# Engineering a nanobody against a GIY-YIG domain-containing protein

The target is a GIY-YIG domain-containing protein from Bacteria candidate phyla.

Target sequence, possibly one domain of the protein: MPFVYILKSLKDGRYYIGSTINIQQRLKSHQDGYNHSTKRMGRLELVLYQEYDTIQKARKIEIKLKRLKRHDYIDKIVKDGHINIRP

Starting nanobody, numbered sequentially along the chain: EVQLVESGGGLVQAGGSLGLSCSASGLTISDYLMGWYRQAPGKQREFVARIYRDGSTDYADTVKGRFTISRDNAKNTVYLQMNSLKPEDTAVYYCSSLGQSVENYWGQGTLVTVSS

The structures and binding effects described here, however reasonable they look, are computed and not measured.

## Mutant 1: R53T

With R53T in CDR2, predicted affinity rises over the starting design. Arginine forms a salt bridge with target E45 and a hydrogen bond to the backbone of target L44, but sits near the target's positively charged R43. Threonine hydrogen-bonds to both R43 and E45 and adds a backbone bond to E45. A small, neutral hydroxyl probably suits this mixed-charge spot by engaging both residues without repulsion. This mutant becomes the running best.

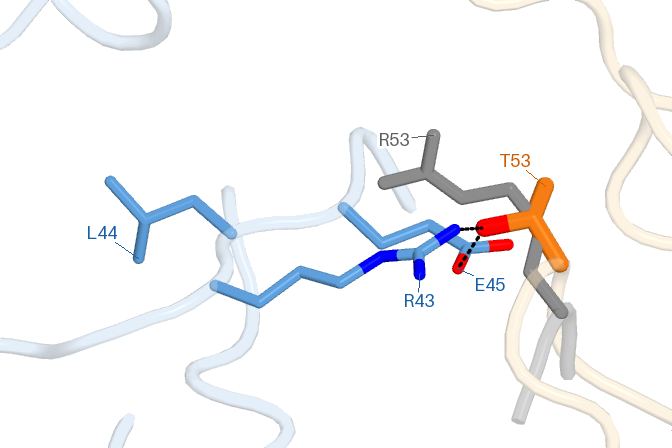
R53T beside target R43, L44 and E45, with the old side chain gray, the new one orange and target residues blue. Dashes in these pictures mark polar contacts in a single prediction; the description keeps to bonds found in a majority of the models.

## Mutant 2: Q100E + E103K

The CDR3 pair Q100E + E103K is a much poorer predicted binder and is discarded. Q100 packs against target E45 and L46 and hydrogen-bonds to the L46 backbone, while E103 only grazes target Y49. The mutant has no reliable modelled placement. Glutamate at 100 might be repelled by E45, but its effect cannot be separated from the charge reversal at 103.

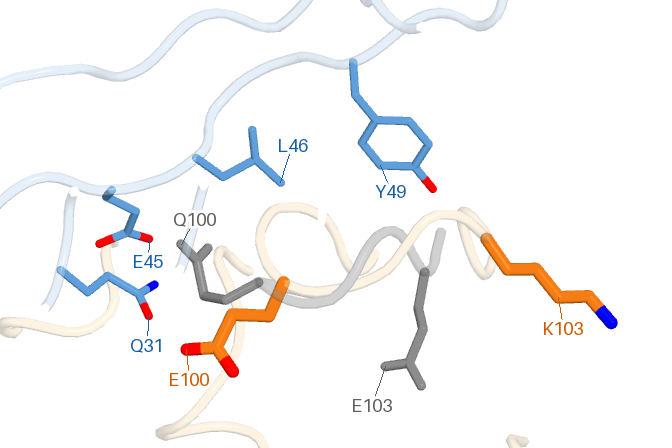
Q100E + E103K laid onto the earlier design's pose, near target Q31, E45, L46 and Y49.

## Mutant 3: Y52F + Q100W + S101G

Y52F + Q100W + S101G is superior by the score and becomes the running best. In CDR2, F52 still packs against target K8, L10 and E45 but gives up the hydrogen bond to K8. In CDR3, G101 loses serine's backbone bond to target Q24.

W100 loses glutamine's hydrogen bond but extends its packing from target E45 and L46 to L7, L27, Q31 and L44. A large ring covering this leucine-rich patch is a plausible source of the gain, though it is not tested alone. Binder R50 and D58 also gain salt bridges to target D75 and K79, respectively.

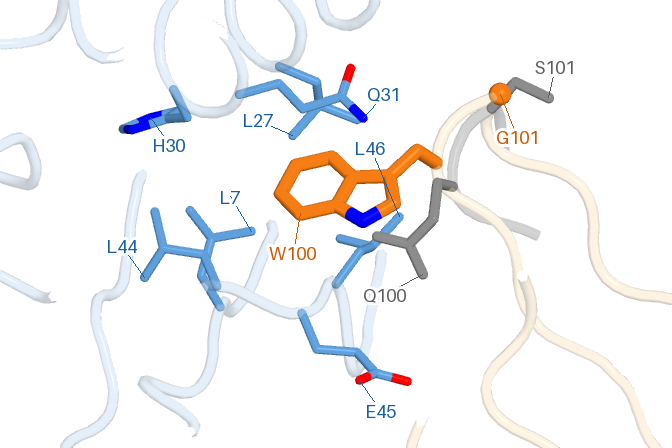
Q100W and S101G, with target L7, L27, H30, Q31, L44, E45 and L46.

## Mutant 4: Y59R + E103L

Predicted affinity falls sharply with Y59R + E103L, so neither substitution is kept. Y59 in CDR2 only brushes target K79, E103 only brushes target Y49, and the model cannot settle on a position for the mutant. Such light contacts do not explain the loss. Both substitutions make the binder more positive, which may be unfavorable against a target rich in lysine and arginine.

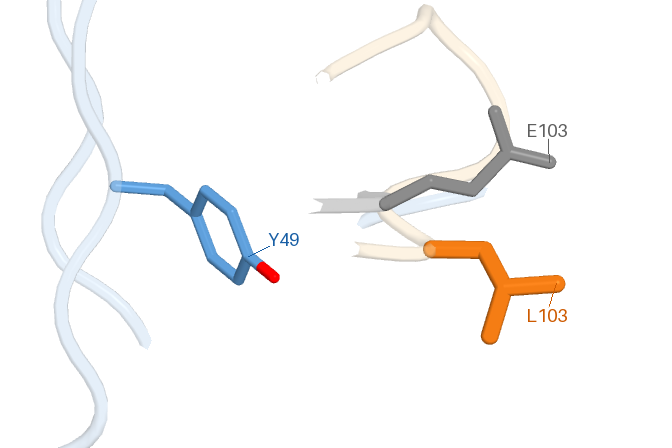
E103L beside target Y49.

## Mutant 5: L33W + T53Y + D58N

L33W + T53Y + D58N is far less likely to bind, by the model, and is dropped. In the running best, L33 in CDR1 rests against target E45 and V47, T53 bonds to target R43 and E45, and D58 pairs with target K79. No dependable complex emerges for the mutant. Two bulky rings could crowd the strand carrying E45, and asparagine cannot form the salt bridge, but the blame cannot be apportioned.

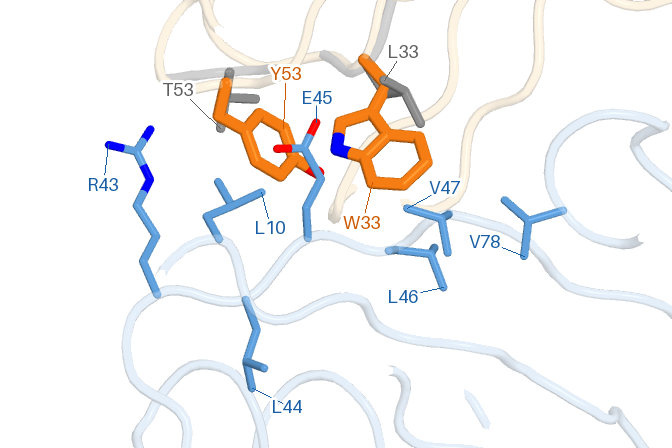
L33W and T53Y superimposed on the earlier design's pose, near target L10, R43, E45 and V47.

## Mutant 6: T53R + L98T

The predicted effect of T53R + L98T is strongly negative, and the running best stands. The first substitution reverses mutant 1, restoring a positive charge near target R43. The second puts a smaller, polar side chain where CDR3's L98 packs against target V47 and Y49. Either could contribute, and the mutant's placement is too uncertain to show new contacts.

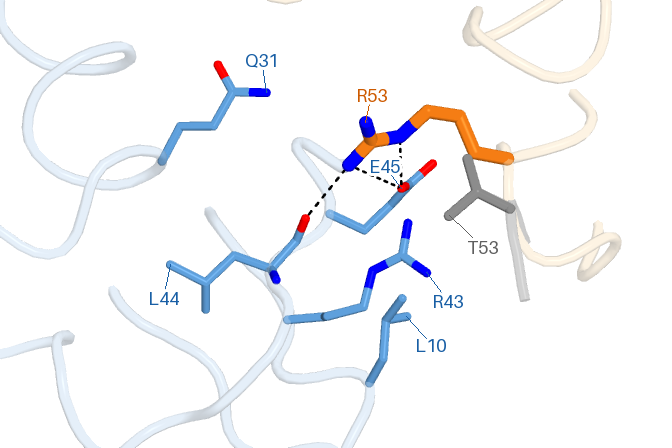
T53R with target L10, Q31, R43, L44 and E45.

## Mutant 7: T53R + V102A + N104Q

T53R + V102A + N104Q is far inferior by the score and is set aside. R53 regains its salt bridge to target E45 but lacks threonine's hydrogen bond to R43. In CDR3, A102 keeps valine's contacts with target I23 and Y49, though with less nonpolar surface. Q104 loses asparagine's backbone bond and packing with Y49. Binder Y37 and R50 also lose their links to target K79 and D75, respectively, so the cost may be spread across the interface.

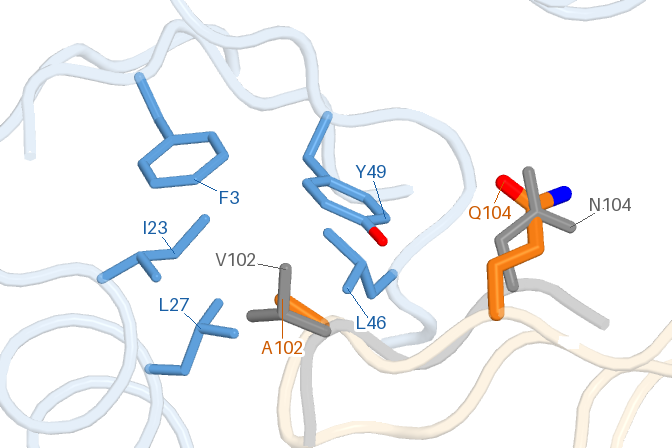
V102A and N104Q near target F3, I23, L27, L46 and Y49.

## Mutant 8: F52Y + T53R + V102P

F52Y + T53R + V102P makes a much poorer predicted binder and is not retained. The model offers no trustworthy arrangement for it. Positions 52 and 53 revert to their starting residues, which do support a modelled complex, so suspicion also falls on proline. V102 makes a backbone hydrogen bond to target Y49, and proline, with its rigid ring and missing amide hydrogen, could disrupt that pairing.

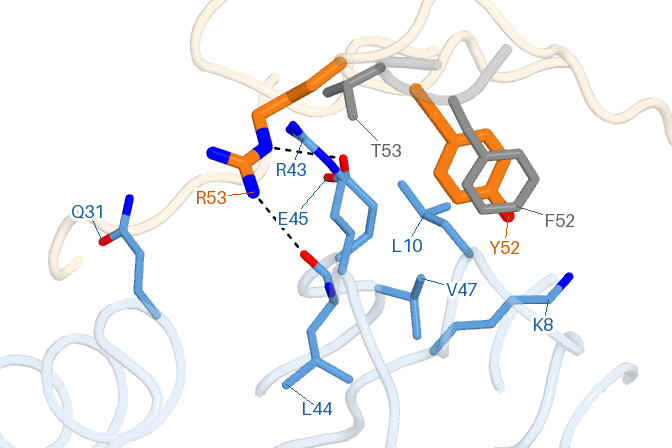
F52Y and T53R alongside target K8, L10, R43, E45 and V47.

## Mutant 9: L98I

L98I leaves predicted affinity about the same, and the running best keeps leucine. Leucine packs against target V47 and Y49, whereas isoleucine packs against L48 and Y49. The two are equal in size and similarly hydrophobic, so this stretch of strand appears to accept either shape.

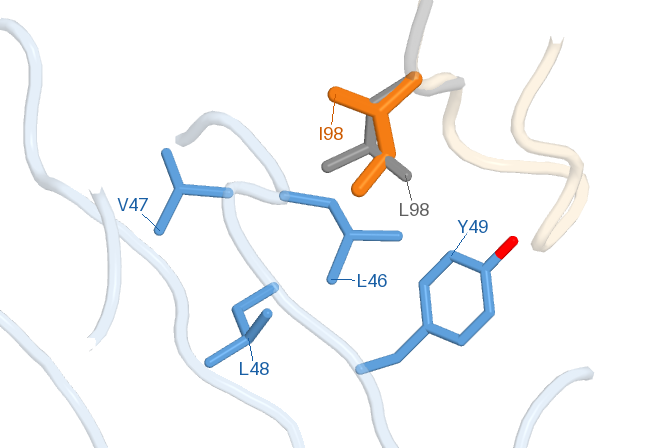
L98I against target L46, V47, L48 and Y49.

## Mutant 10: F52N + D58H + L98I

With F52N + D58H + L98I, predicted affinity falls steeply, and the mutant is rejected. Its position on the target is unresolved. Since L98I alone is neutral, the CDR2 substitutions are the likelier cause. Asparagine removes the ring lying against target K8, L10 and E45, and histidine removes the negative charge paired with target K79.

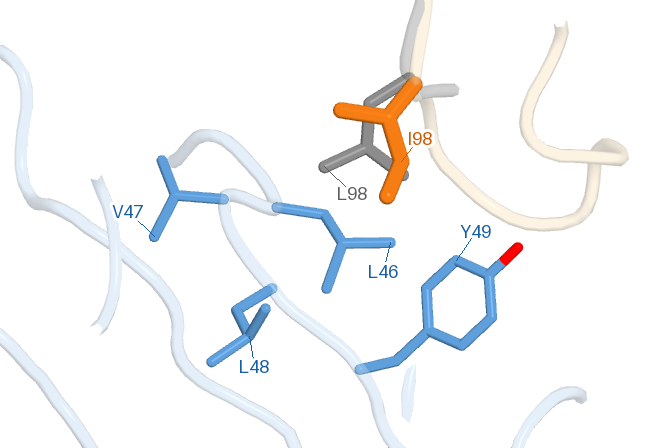
L98I placed on the earlier design's pose, beside target L46, V47, L48 and Y49.

## Mutant 11: L98I + G101N

L98I + G101N is a better predicted binder and takes over as the running best. I98 now packs against target V47, L48 and Y49. N101 restores the backbone hydrogen bond to target Q24 that glycine lacks, and binder E103 gains a backbone bond to Y49. Because L98I alone makes little difference, the gain points to G101N or its combination with isoleucine. Replacing flexible glycine may steady CDR3.

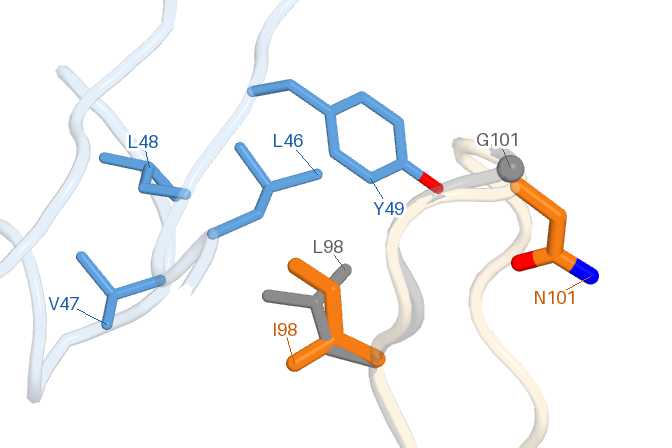
L98I, from the L98I + G101N mutant, with target L46, V47, L48 and Y49.

## Mutant 12: Y59F

The predicted effect of Y59F is negligible, so tyrosine stays. Both rings make only glancing contact with target K79. Elsewhere, binder T53 gains a backbone bond to target R43, while binder R50 stops packing against K79. The hydroxyl at this peripheral position seems to contribute little.

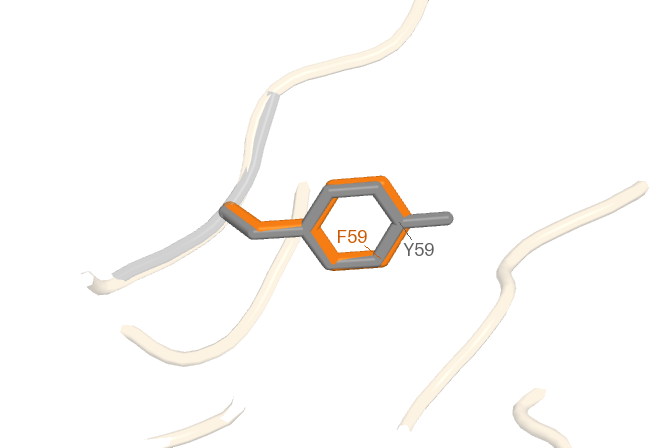
Y59F, with no target residue close enough to be drawn.

## Mutant 13: F52Y

F52Y is about level with the running best by the score and is not adopted. Tyrosine keeps the packing against target K8, L10 and E45 and adds a hydrogen bond to K8. Binder D58 switches its salt bridge from target K79 to K8, and binder R50 loses a hydrogen bond to target Y15. These changes may offset each other, and either ring appears to serve.

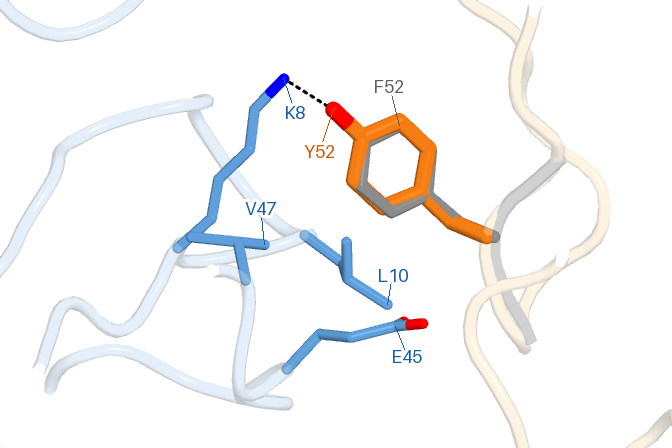
F52Y next to target K8, L10, E45 and V47.

## Mutant 14: I98N

I98N makes the nanobody much less likely to bind, by the model, and isoleucine is kept. I98 packs against target V47, L48 and Y49, whereas the asparagine mutant finds no convincing fit. A polar amide is probably costly to bury against this nonpolar surface. That reading agrees with the tolerance of leucine and isoleucine, and with the predicted loss when threonine appears here in mutant 6.

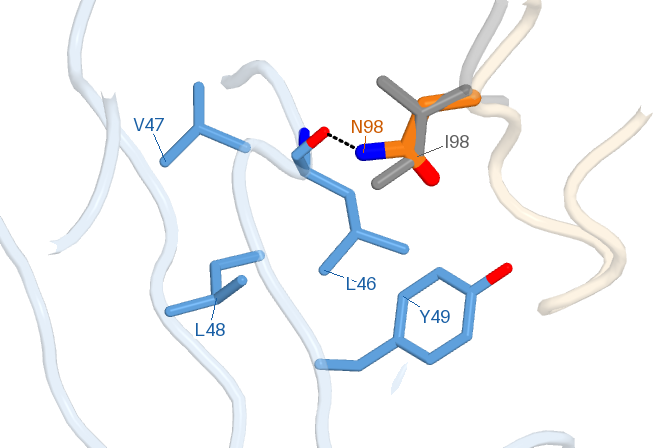
I98N facing target L46, V47, L48 and Y49.

## Mutant 15: N101K + E103D + N104Q

Predicted affinity rises with N101K + E103D + N104Q, which becomes the running best. K101 keeps the backbone bond to target Q24. D103 loses glutamate's backbone bond to target Y49, and Q104 keeps its own but gives up asparagine's further hydrogen bond and packing there. Binder R50 also comes near the like charge of target K79. These contacts do not explain the improvement. N104Q also occurs in mutant 7, so its value cannot be judged apart from its companions.

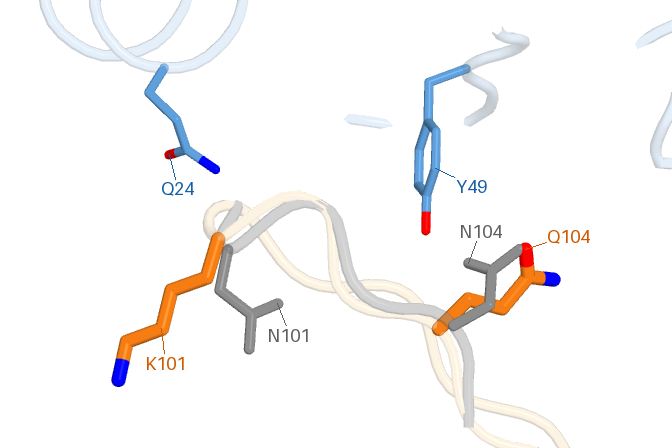
N101K and N104Q with target Q24 and Y49.

## Mutant 16: Q104D

Q104D has a strongly negative predicted effect, and glutamine remains. Aspartate keeps the backbone bond to target Y49 and adds a hydrogen bond and packing there, while binder V102 and D103 gain contacts with target F3 and Y49, respectively. However, binder R50 loses its hydrogen bond to target Y15 and its salt bridge to D75. Those losses, or the cost of partly burying a charge, may outweigh the local gains.

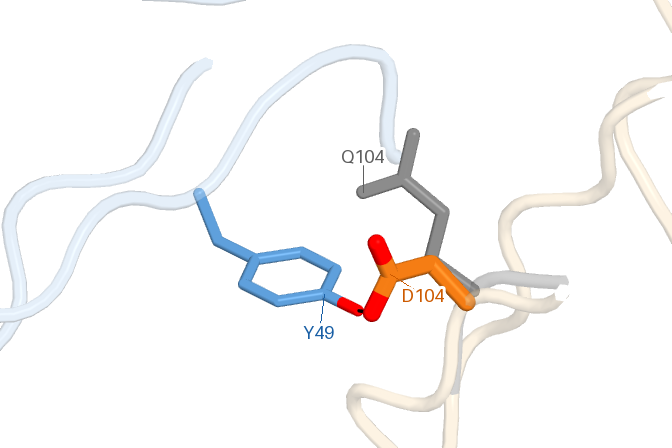
Q104D beside target Y49.

## The resulting design and what the target favors

Mutant 15 is the best design overall. It is far superior to the starting nanobody by the score, and its interface is modelled with confidence. It carries Y52F + R53T + L98I + Q100W + S101K + E103D + N104Q.

Final sequence: EVQLVESGGGLVQAGGSLGLSCSASGLTISDYLMGWYRQAPGKQREFVARIFTDGSTDYADTVKGRFTISRDNAKNTVYLQMNSLKPEDTAVYYCSSIGWKVDQYWGQGTLVTVSS

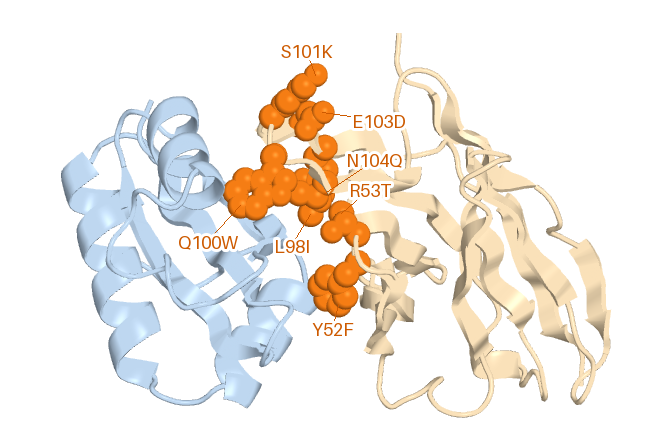
The whole final complex, with the target pale blue, the binder pale orange and side chains that differ from the start as orange spheres.

The predictions favor a binder that follows the target strand from L44 to Y49 with nonpolar packing and backbone hydrogen bonds. In CDR3, that means leucine or isoleucine at 98, tryptophan at 100 across the target's leucine-rich patch, and valine at 102 against target I23 and Y49. Asparagine or lysine at 101 allows a backbone bond to target Q24, and the favored designs keep an acidic residue at 103 and a neutral amide at 104.

In CDR2, the model favors phenylalanine or tyrosine at 52 and a small hydrogen-bonding threonine at 53, between target R43 and E45. Binder R50 and D58 supply opposite charges for target D75 and K79, with framework Y37 and F47 also meeting K79.

The clearest choices to avoid, by these predictions, are asparagine at 98, aspartate at 104 and arginine at 53. Bulky rings at 33 and 53, proline at 102 and loss of the acid at 58 or 103 are also suspect, although each is tested only alongside other substitutions.